Tuning a minibinder against a Streptomyces nucleotidyl transferase domain protein

The target is a polymerase nucleotidyl transferase domain-containing protein from Streptomyces.

Target sequence, possibly one domain of the protein: MSNPQNGYLPPGDHLKTWEQVCTEYGTSKARRTLLADLRVVLLALRKLGVETVWLDGSFSTGKIRPGDIDVIYAPPTNADVWNWGLLSPHNRIKLKARCKIDLWPSTAHGVFVLGTPEQSIKSFMSTDRDGTPRGMLRLDLGGPL

Starting binder sequence: QSEIDRKFNYVMEMFEKFKASEGEDRKKYKRKLQAAGKDYIAAVNNAKRPTMGQYHDKWMAQQILKALAKSP

Every structure and binding outcome here is a computer prediction, not a laboratory measurement.

Round 1 changes the binder from K to Q at position 19 and M to A at position 60. Is the variant predicted to bind less or more avidly than the parent, the best design so far?

Result: Less avidly, and the starting design remains the parent. The variant cannot be placed reliably on the target. In the parent, K19 in helix 1 touches target W82 and hydrogen bonds to its backbone, while M60 in helix 3 lies against target W84 and P89. Shortening these side chains may weaken either contact.

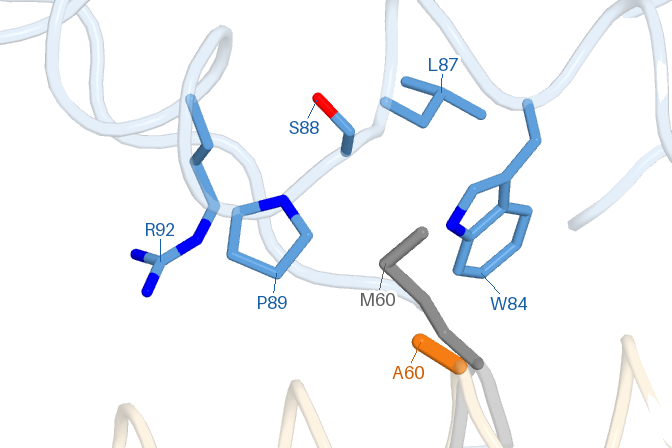
M to A at binder position 60 near target W84 and P89, with the old side chain gray, the new one orange and target residues blue. Dashes in these pictures mark polar contacts in a single prediction; the text counts only contacts that most of the models share.

Round 2 tries Y to M at position 55 and W to F at position 59. Is this variant predicted to bind more strongly?

Result: No, it appears comparable, so the parent stays. In helix 3, M55 keeps the tyrosine's contacts with target G110 and F112 and adds H109, but loses the hydrogen bond to the V111 backbone. F59 still meets target P75, W84, P105 and A108, though not Y73. Both replacements are sizeable and hydrophobic, which may be enough here.

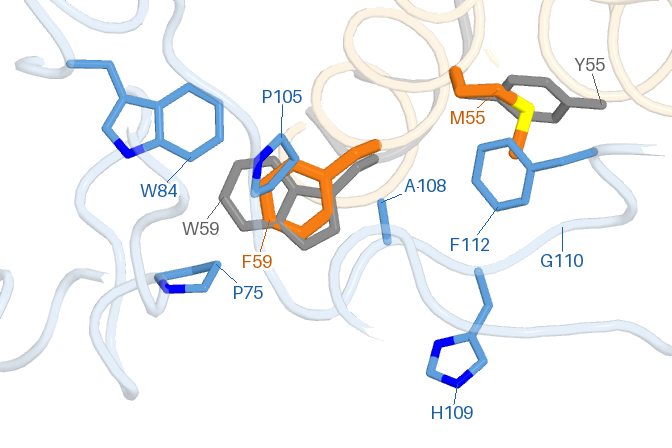
Y to M at binder position 55 and W to F at 59, with target W84, P105 and F112.

Round 3 combines M to A at position 52, D to R at position 57 and A to G at position 67. Is this expected to be a better binder?

Result: No, it is predicted to be much poorer, and the parent stays. No dependable arrangement of the complex emerges. All three positions lie in helix 3, where the parent's M52 meets target W104, F112 and F124, D57 forms a salt bridge with target R92, and A67 touches target V81 and W82. Lost hydrophobic bulk, repulsion between arginines and a helix loosened by glycine could each contribute.

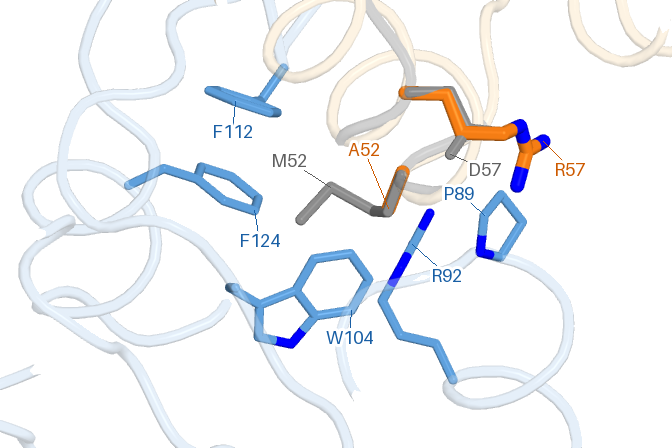
M to A at binder position 52 and D to R at 57, laid onto the parent's pose near target R92, W104 and F112.

In round 4, does Y to L at position 55 reduce predicted binding?

Result: No, it holds, and the parent is kept. Leucine still touches target G110 and F112. The hydrogen bond to the target's V111 backbone goes, as does the one from binder H56 to target Y73. As in round 2, a nonpolar side chain seems able to stand in for tyrosine.

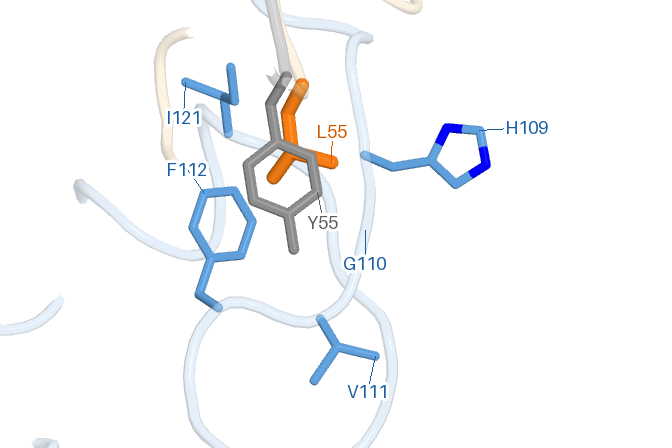
Y to L at binder position 55, beside target G110, V111 and F112.

In round 5, is F to H at position 8 harmful or helpful to predicted binding?

Result: Very helpful, apparently, and this variant becomes the parent. Both rings rest against target P89 from helix 1, so the local contact does not explain the gain. Elsewhere, binder R49 reaches target L114, Y55 adds contact with V111 and H56 meets P89. Binder H56 also loses its hydrogen bonds to target Y73 and R92, and binder F15 leaves W84. The interface may simply settle differently.

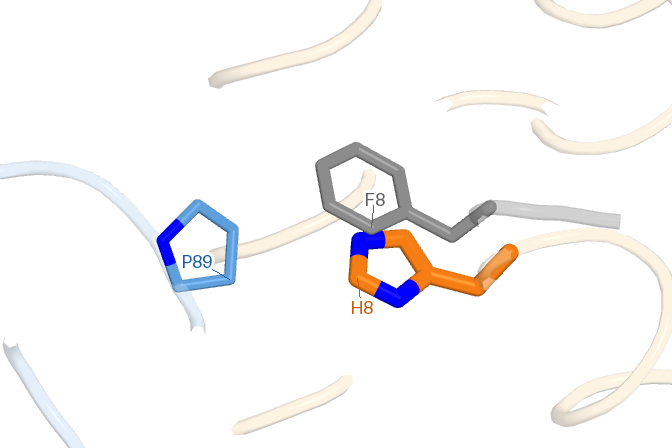
F to H at binder position 8, next to target P89.

Round 6 pairs Y to E at position 55 with L to F at position 68. Is predicted binding gained or reduced?

Result: Greatly reduced, so the parent stands. The variant's position on the target is uncertain. Glutamate brings a charge to the site that meets target G110, V111 and F112, where nonpolar replacements were tolerated. Phenylalanine, late in helix 3, may also fit target W82 less well than leucine does, and the two effects cannot be separated.

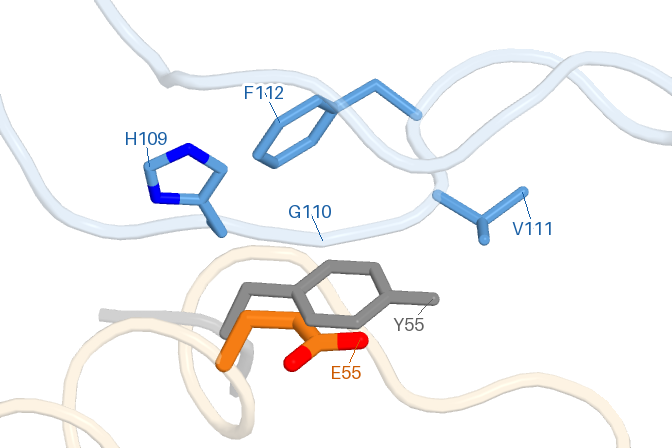
Y to E at binder position 55, with target G110, V111 and F112.

With A to L at position 67 in round 7, should the binder hold the target less or more avidly?

Result: Far less avidly, by prediction, and the change is dropped. Alanine touches both target V81 and W82, whereas leucine reaches only V81. The neighbouring binder L68 loses W82 too. The larger side chain probably props this end of helix 3 away from the tryptophan.

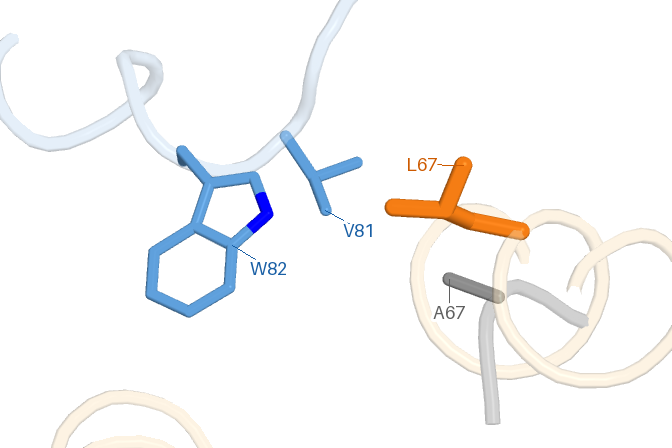
A to L at binder position 67, facing target V81 and W82.

Round 8 brings K to M at position 19, M to R at position 60 and I to V at position 64. Is stronger binding predicted?

Result: No, it appears much weaker, and the parent stays. Binder M19 keeps contact with target W82, and V64 in helix 3 gains it. R60 gives up target W84 and P89 for L87 and S88, hydrogen bonding to the L87 backbone but bringing its positive charge close to target R92. That repulsion and the lost hydrophobic contact are plausible causes, even though binder D57 regains its salt bridge with R92.

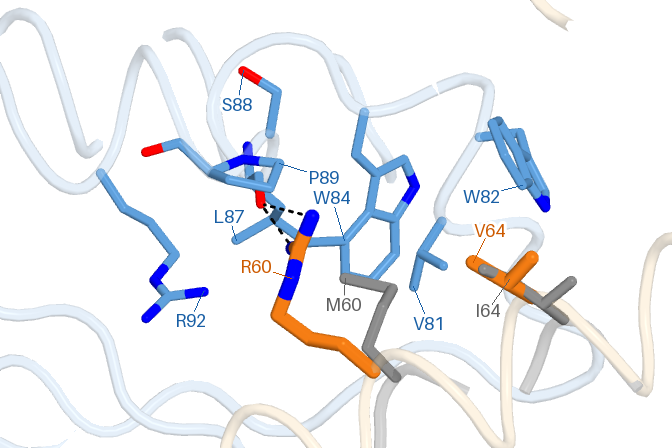
M to R at binder position 60 and I to V at 64, with target W82, L87 and R92.

Round 9 makes R to Q at position 49 and Q to E at position 63. Does this give a better predicted binder?

Result: No, the two are on par, and the parent is retained. In the loop before helix 3, Q49 only grazes target L114, which arginine contacts more fully. Binder E63 lies against target W84 just as glutamine does, and binder W59 loses a hydrogen bond to target T107. Neither lost interaction seems essential.

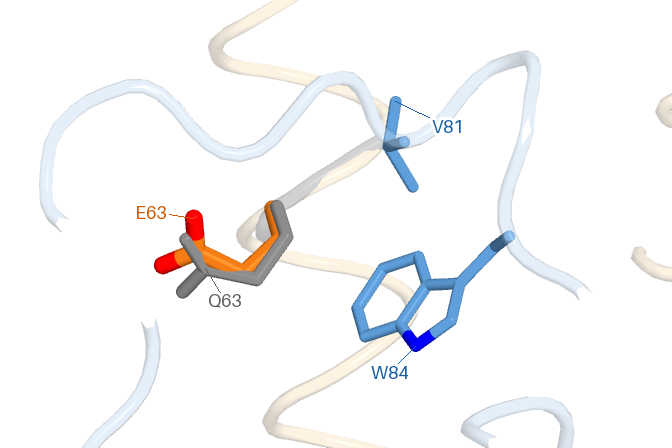
Q to E at binder position 63, near target V81 and W84.

In round 10, do W to M at position 59 and I to F at position 64 reduce predicted binding?

Result: Yes, sharply, and neither is kept. The bound arrangement becomes unreliable. The parent's W59 spreads across target P75, W84, P105 and A108, while I64 just brushes V81. Since phenylalanine was tolerated at 59, that site may need a ring, but crowding from the bulky F64 could also explain the loss.

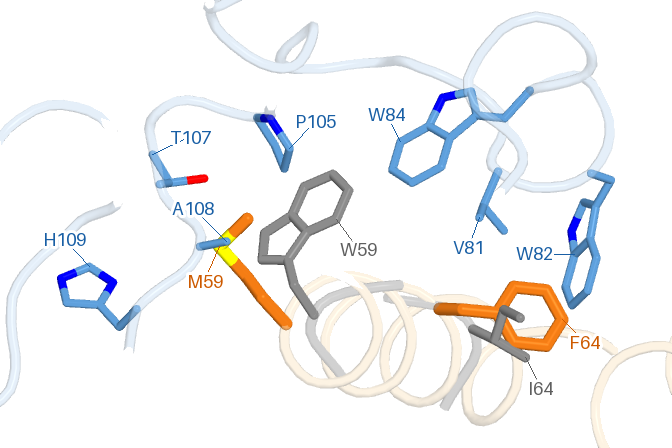
W to M at binder position 59 and I to F at 64, laid onto the parent's pose near target V81, W84 and P105.

Round 11 introduces K to D at position 19, M to Q at position 52 and M to S at position 60. Is the set expected to be harmful or helpful?

Result: Very harmful, apparently, so the parent stays. The prediction finds no convincing placement. In the parent, these binder residues cover target W82, the cluster of W104, F112, F124 and M125, and the pair W84 and P89, respectively. Shorter or more polar side chains probably suit such greasy surfaces poorly, though no single change can be blamed.

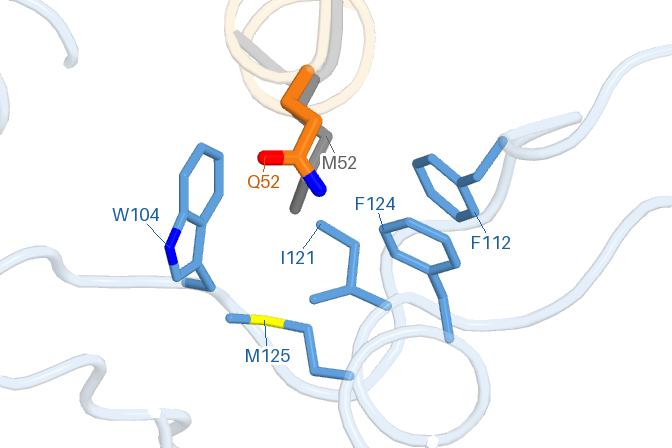
M to Q at binder position 52, laid onto the parent's pose among target W104, F112, F124 and M125.

In round 12, is predicted binding gained or reduced with M to P at position 52?

Result: Much reduced, and the change is discarded. Proline retains target W104 but loses F112, F124 and M125, and binder R49 leaves target L114. This lone change suggests that methionine's long, nonpolar reach matters, in keeping with the alanine and glutamine variants. Proline may also alter the start of helix 3.

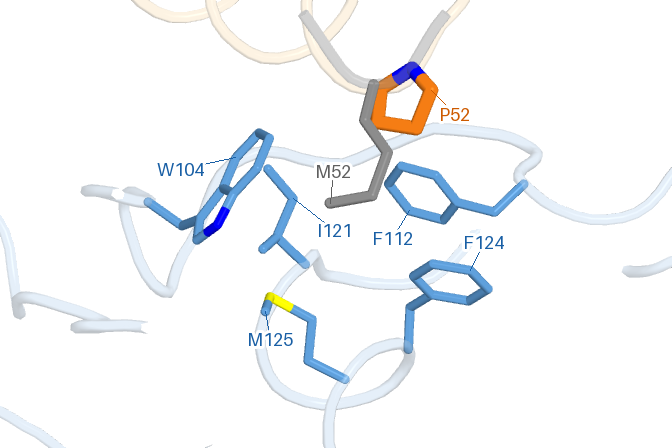
M to P at binder position 52, with target W104, F112, F124 and M125.

Round 13 tests Y to S at position 55, M to I at position 60 and L to G at position 68. Is binding predicted to be less or more avid?

Result: Far less avid, leaving the parent in place. There is no trustworthy pose from which to read new contacts. Serine offers little surface to the target's G110 to F112 loop, and glycine has no side chain for target W82. Isoleucine, branched near the backbone, may not reach target W84 and P89 as methionine does. Any of these could matter.

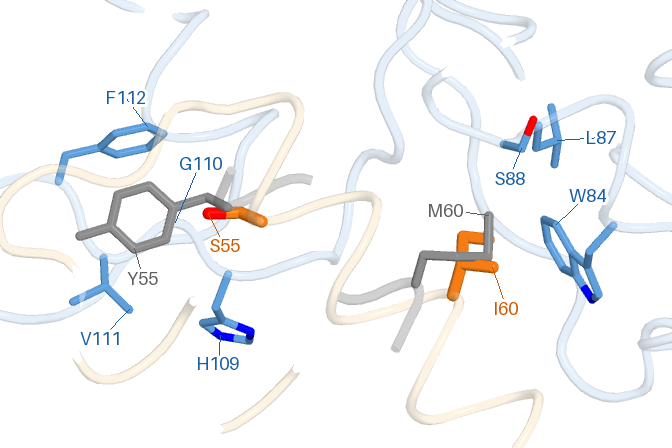
Y to S at binder position 55 and M to I at 60, near target W84, V111 and F112.

Round 14 combines H to F at position 8, Y to H at position 40 and M to F at position 60. Is this variant predicted to bind more strongly?

Result: Yes, it appears stronger, and it becomes the parent with all three changes. The restored F8 still touches target P89, and position 40 in helix 2 has no consistent target contact either way. F60 keeps target P89 and trades W84 for V81 and S88. Binder M52 adds target I121 and binder H56 regains its hydrogen bond to R92, while binder R49 loses L114. The ring at 60 may fill its site better, but it is not tested alone. Histidine at 8, so useful earlier, is evidently dispensable in this combination.

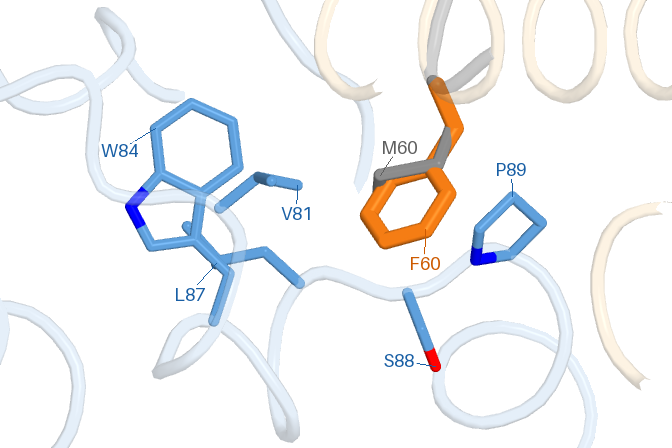
M to F at binder position 60, with target V81, S88 and P89.

Round 15 tries D to S at position 57 and L to M at position 68. Is this expected to be a better binder?

Result: Yes, it is the better predicted binder, and both changes carry forward. In this parent, D57 has no salt bridge and only skims target P89, whereas the small, neutral serine makes fuller contact with it. M68 preserves the contact with target W82. In helix 1, binder F8 now touches target H90 and binder N9 hydrogen bonds to it. A closer fit there may explain the gain, though neither change can claim it alone.

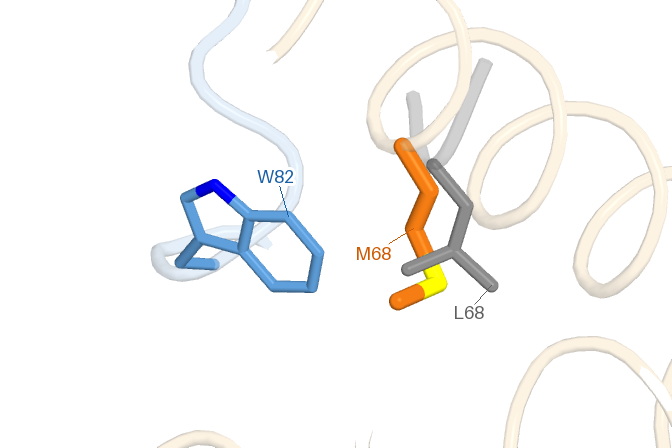
L to M at binder position 68, against target W82.

In round 16, does L to E at position 33 reduce predicted binding?

Result: Yes, greatly, and the parent stays. Binder L33 in helix 2 has only a glancing contact with target W82, and glutamate has no steady one. The binder shifts on the target, and its R49 loses target L114. So small a direct contact hardly explains the loss; leucine may instead help hold the binder's helices together.

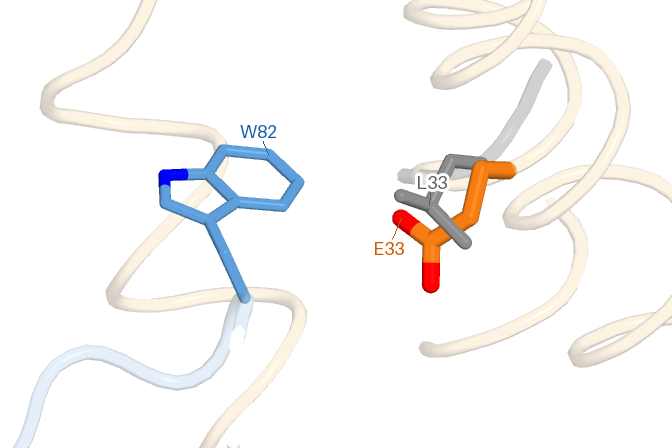
L to E at binder position 33, near target W82.

In round 17, is F to T at position 60 expected to be harmful or helpful?

Result: Very harmful, apparently, and phenylalanine is kept. In this parent, F60 spans target W84, L87, S88 and P89. Threonine reaches only P89, and binder S57 loses its own contact with that proline. The site seems to need a large, far-reaching nonpolar side chain, which fits the earlier variants with A, R, S and I here.

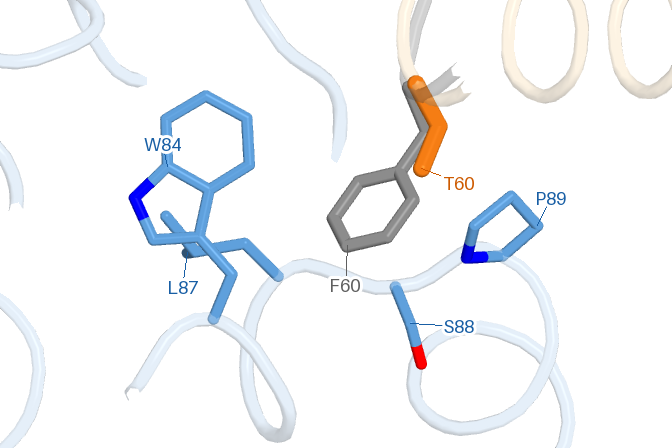
F to T at binder position 60, with target W84, L87, S88 and P89.

The best design overall comes from round 15 and is predicted to bind far better than the start, with a confidently modelled interface. It carries Y to H at position 40, D to S at position 57, M to F at position 60 and L to M at position 68.

Final binder sequence: QSEIDRKFNYVMEMFEKFKASEGEDRKKYKRKLQAAGKDHIAAVNNAKRPTMGQYHSKWFAQQILKAMAKSP

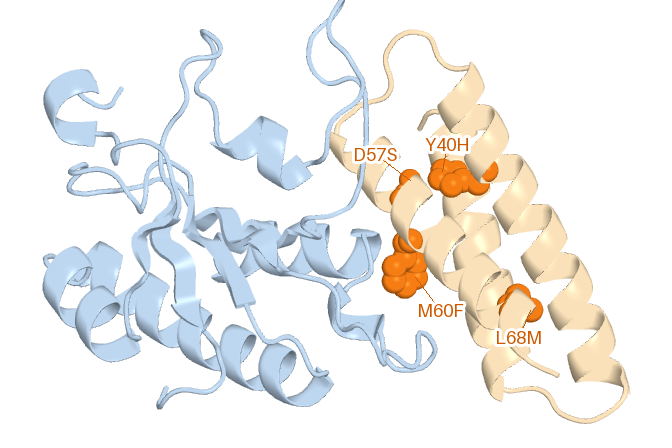
The final complex, with the target pale blue, the binder pale orange and the side chains that differ from the start as orange spheres.

The predictions favor a largely hydrophobic face on binder helix 3. Position 52 does best with methionine reaching into target W104, F112, I121, F124 and M125, and position 60 with phenylalanine across target W84 to P89. Position 59 appears to suit an aromatic ring near target P105, while 55 accepts Y, M or L beside target F112. Binder H56, never varied, lies among these anchors and hydrogen bonds to target R92, and the best design has a small, neutral serine at 57.

Around target W82, the predictions favor a small alanine at binder position 67 and a nonpolar M or L at 68, supported by binder F15, F18 and K19. A ring at position 8 covers target P89, with the choice of F or H seemingly dependent on the rest of the design, and positions 49 and 63 show some tolerance. The changes to avoid are added bulk at 67, a charge replacing leucine at 33, and short or polar side chains at 52 and 60. Evidence from combined changes also argues against small or charged residues at 55 and positive charge near target R92.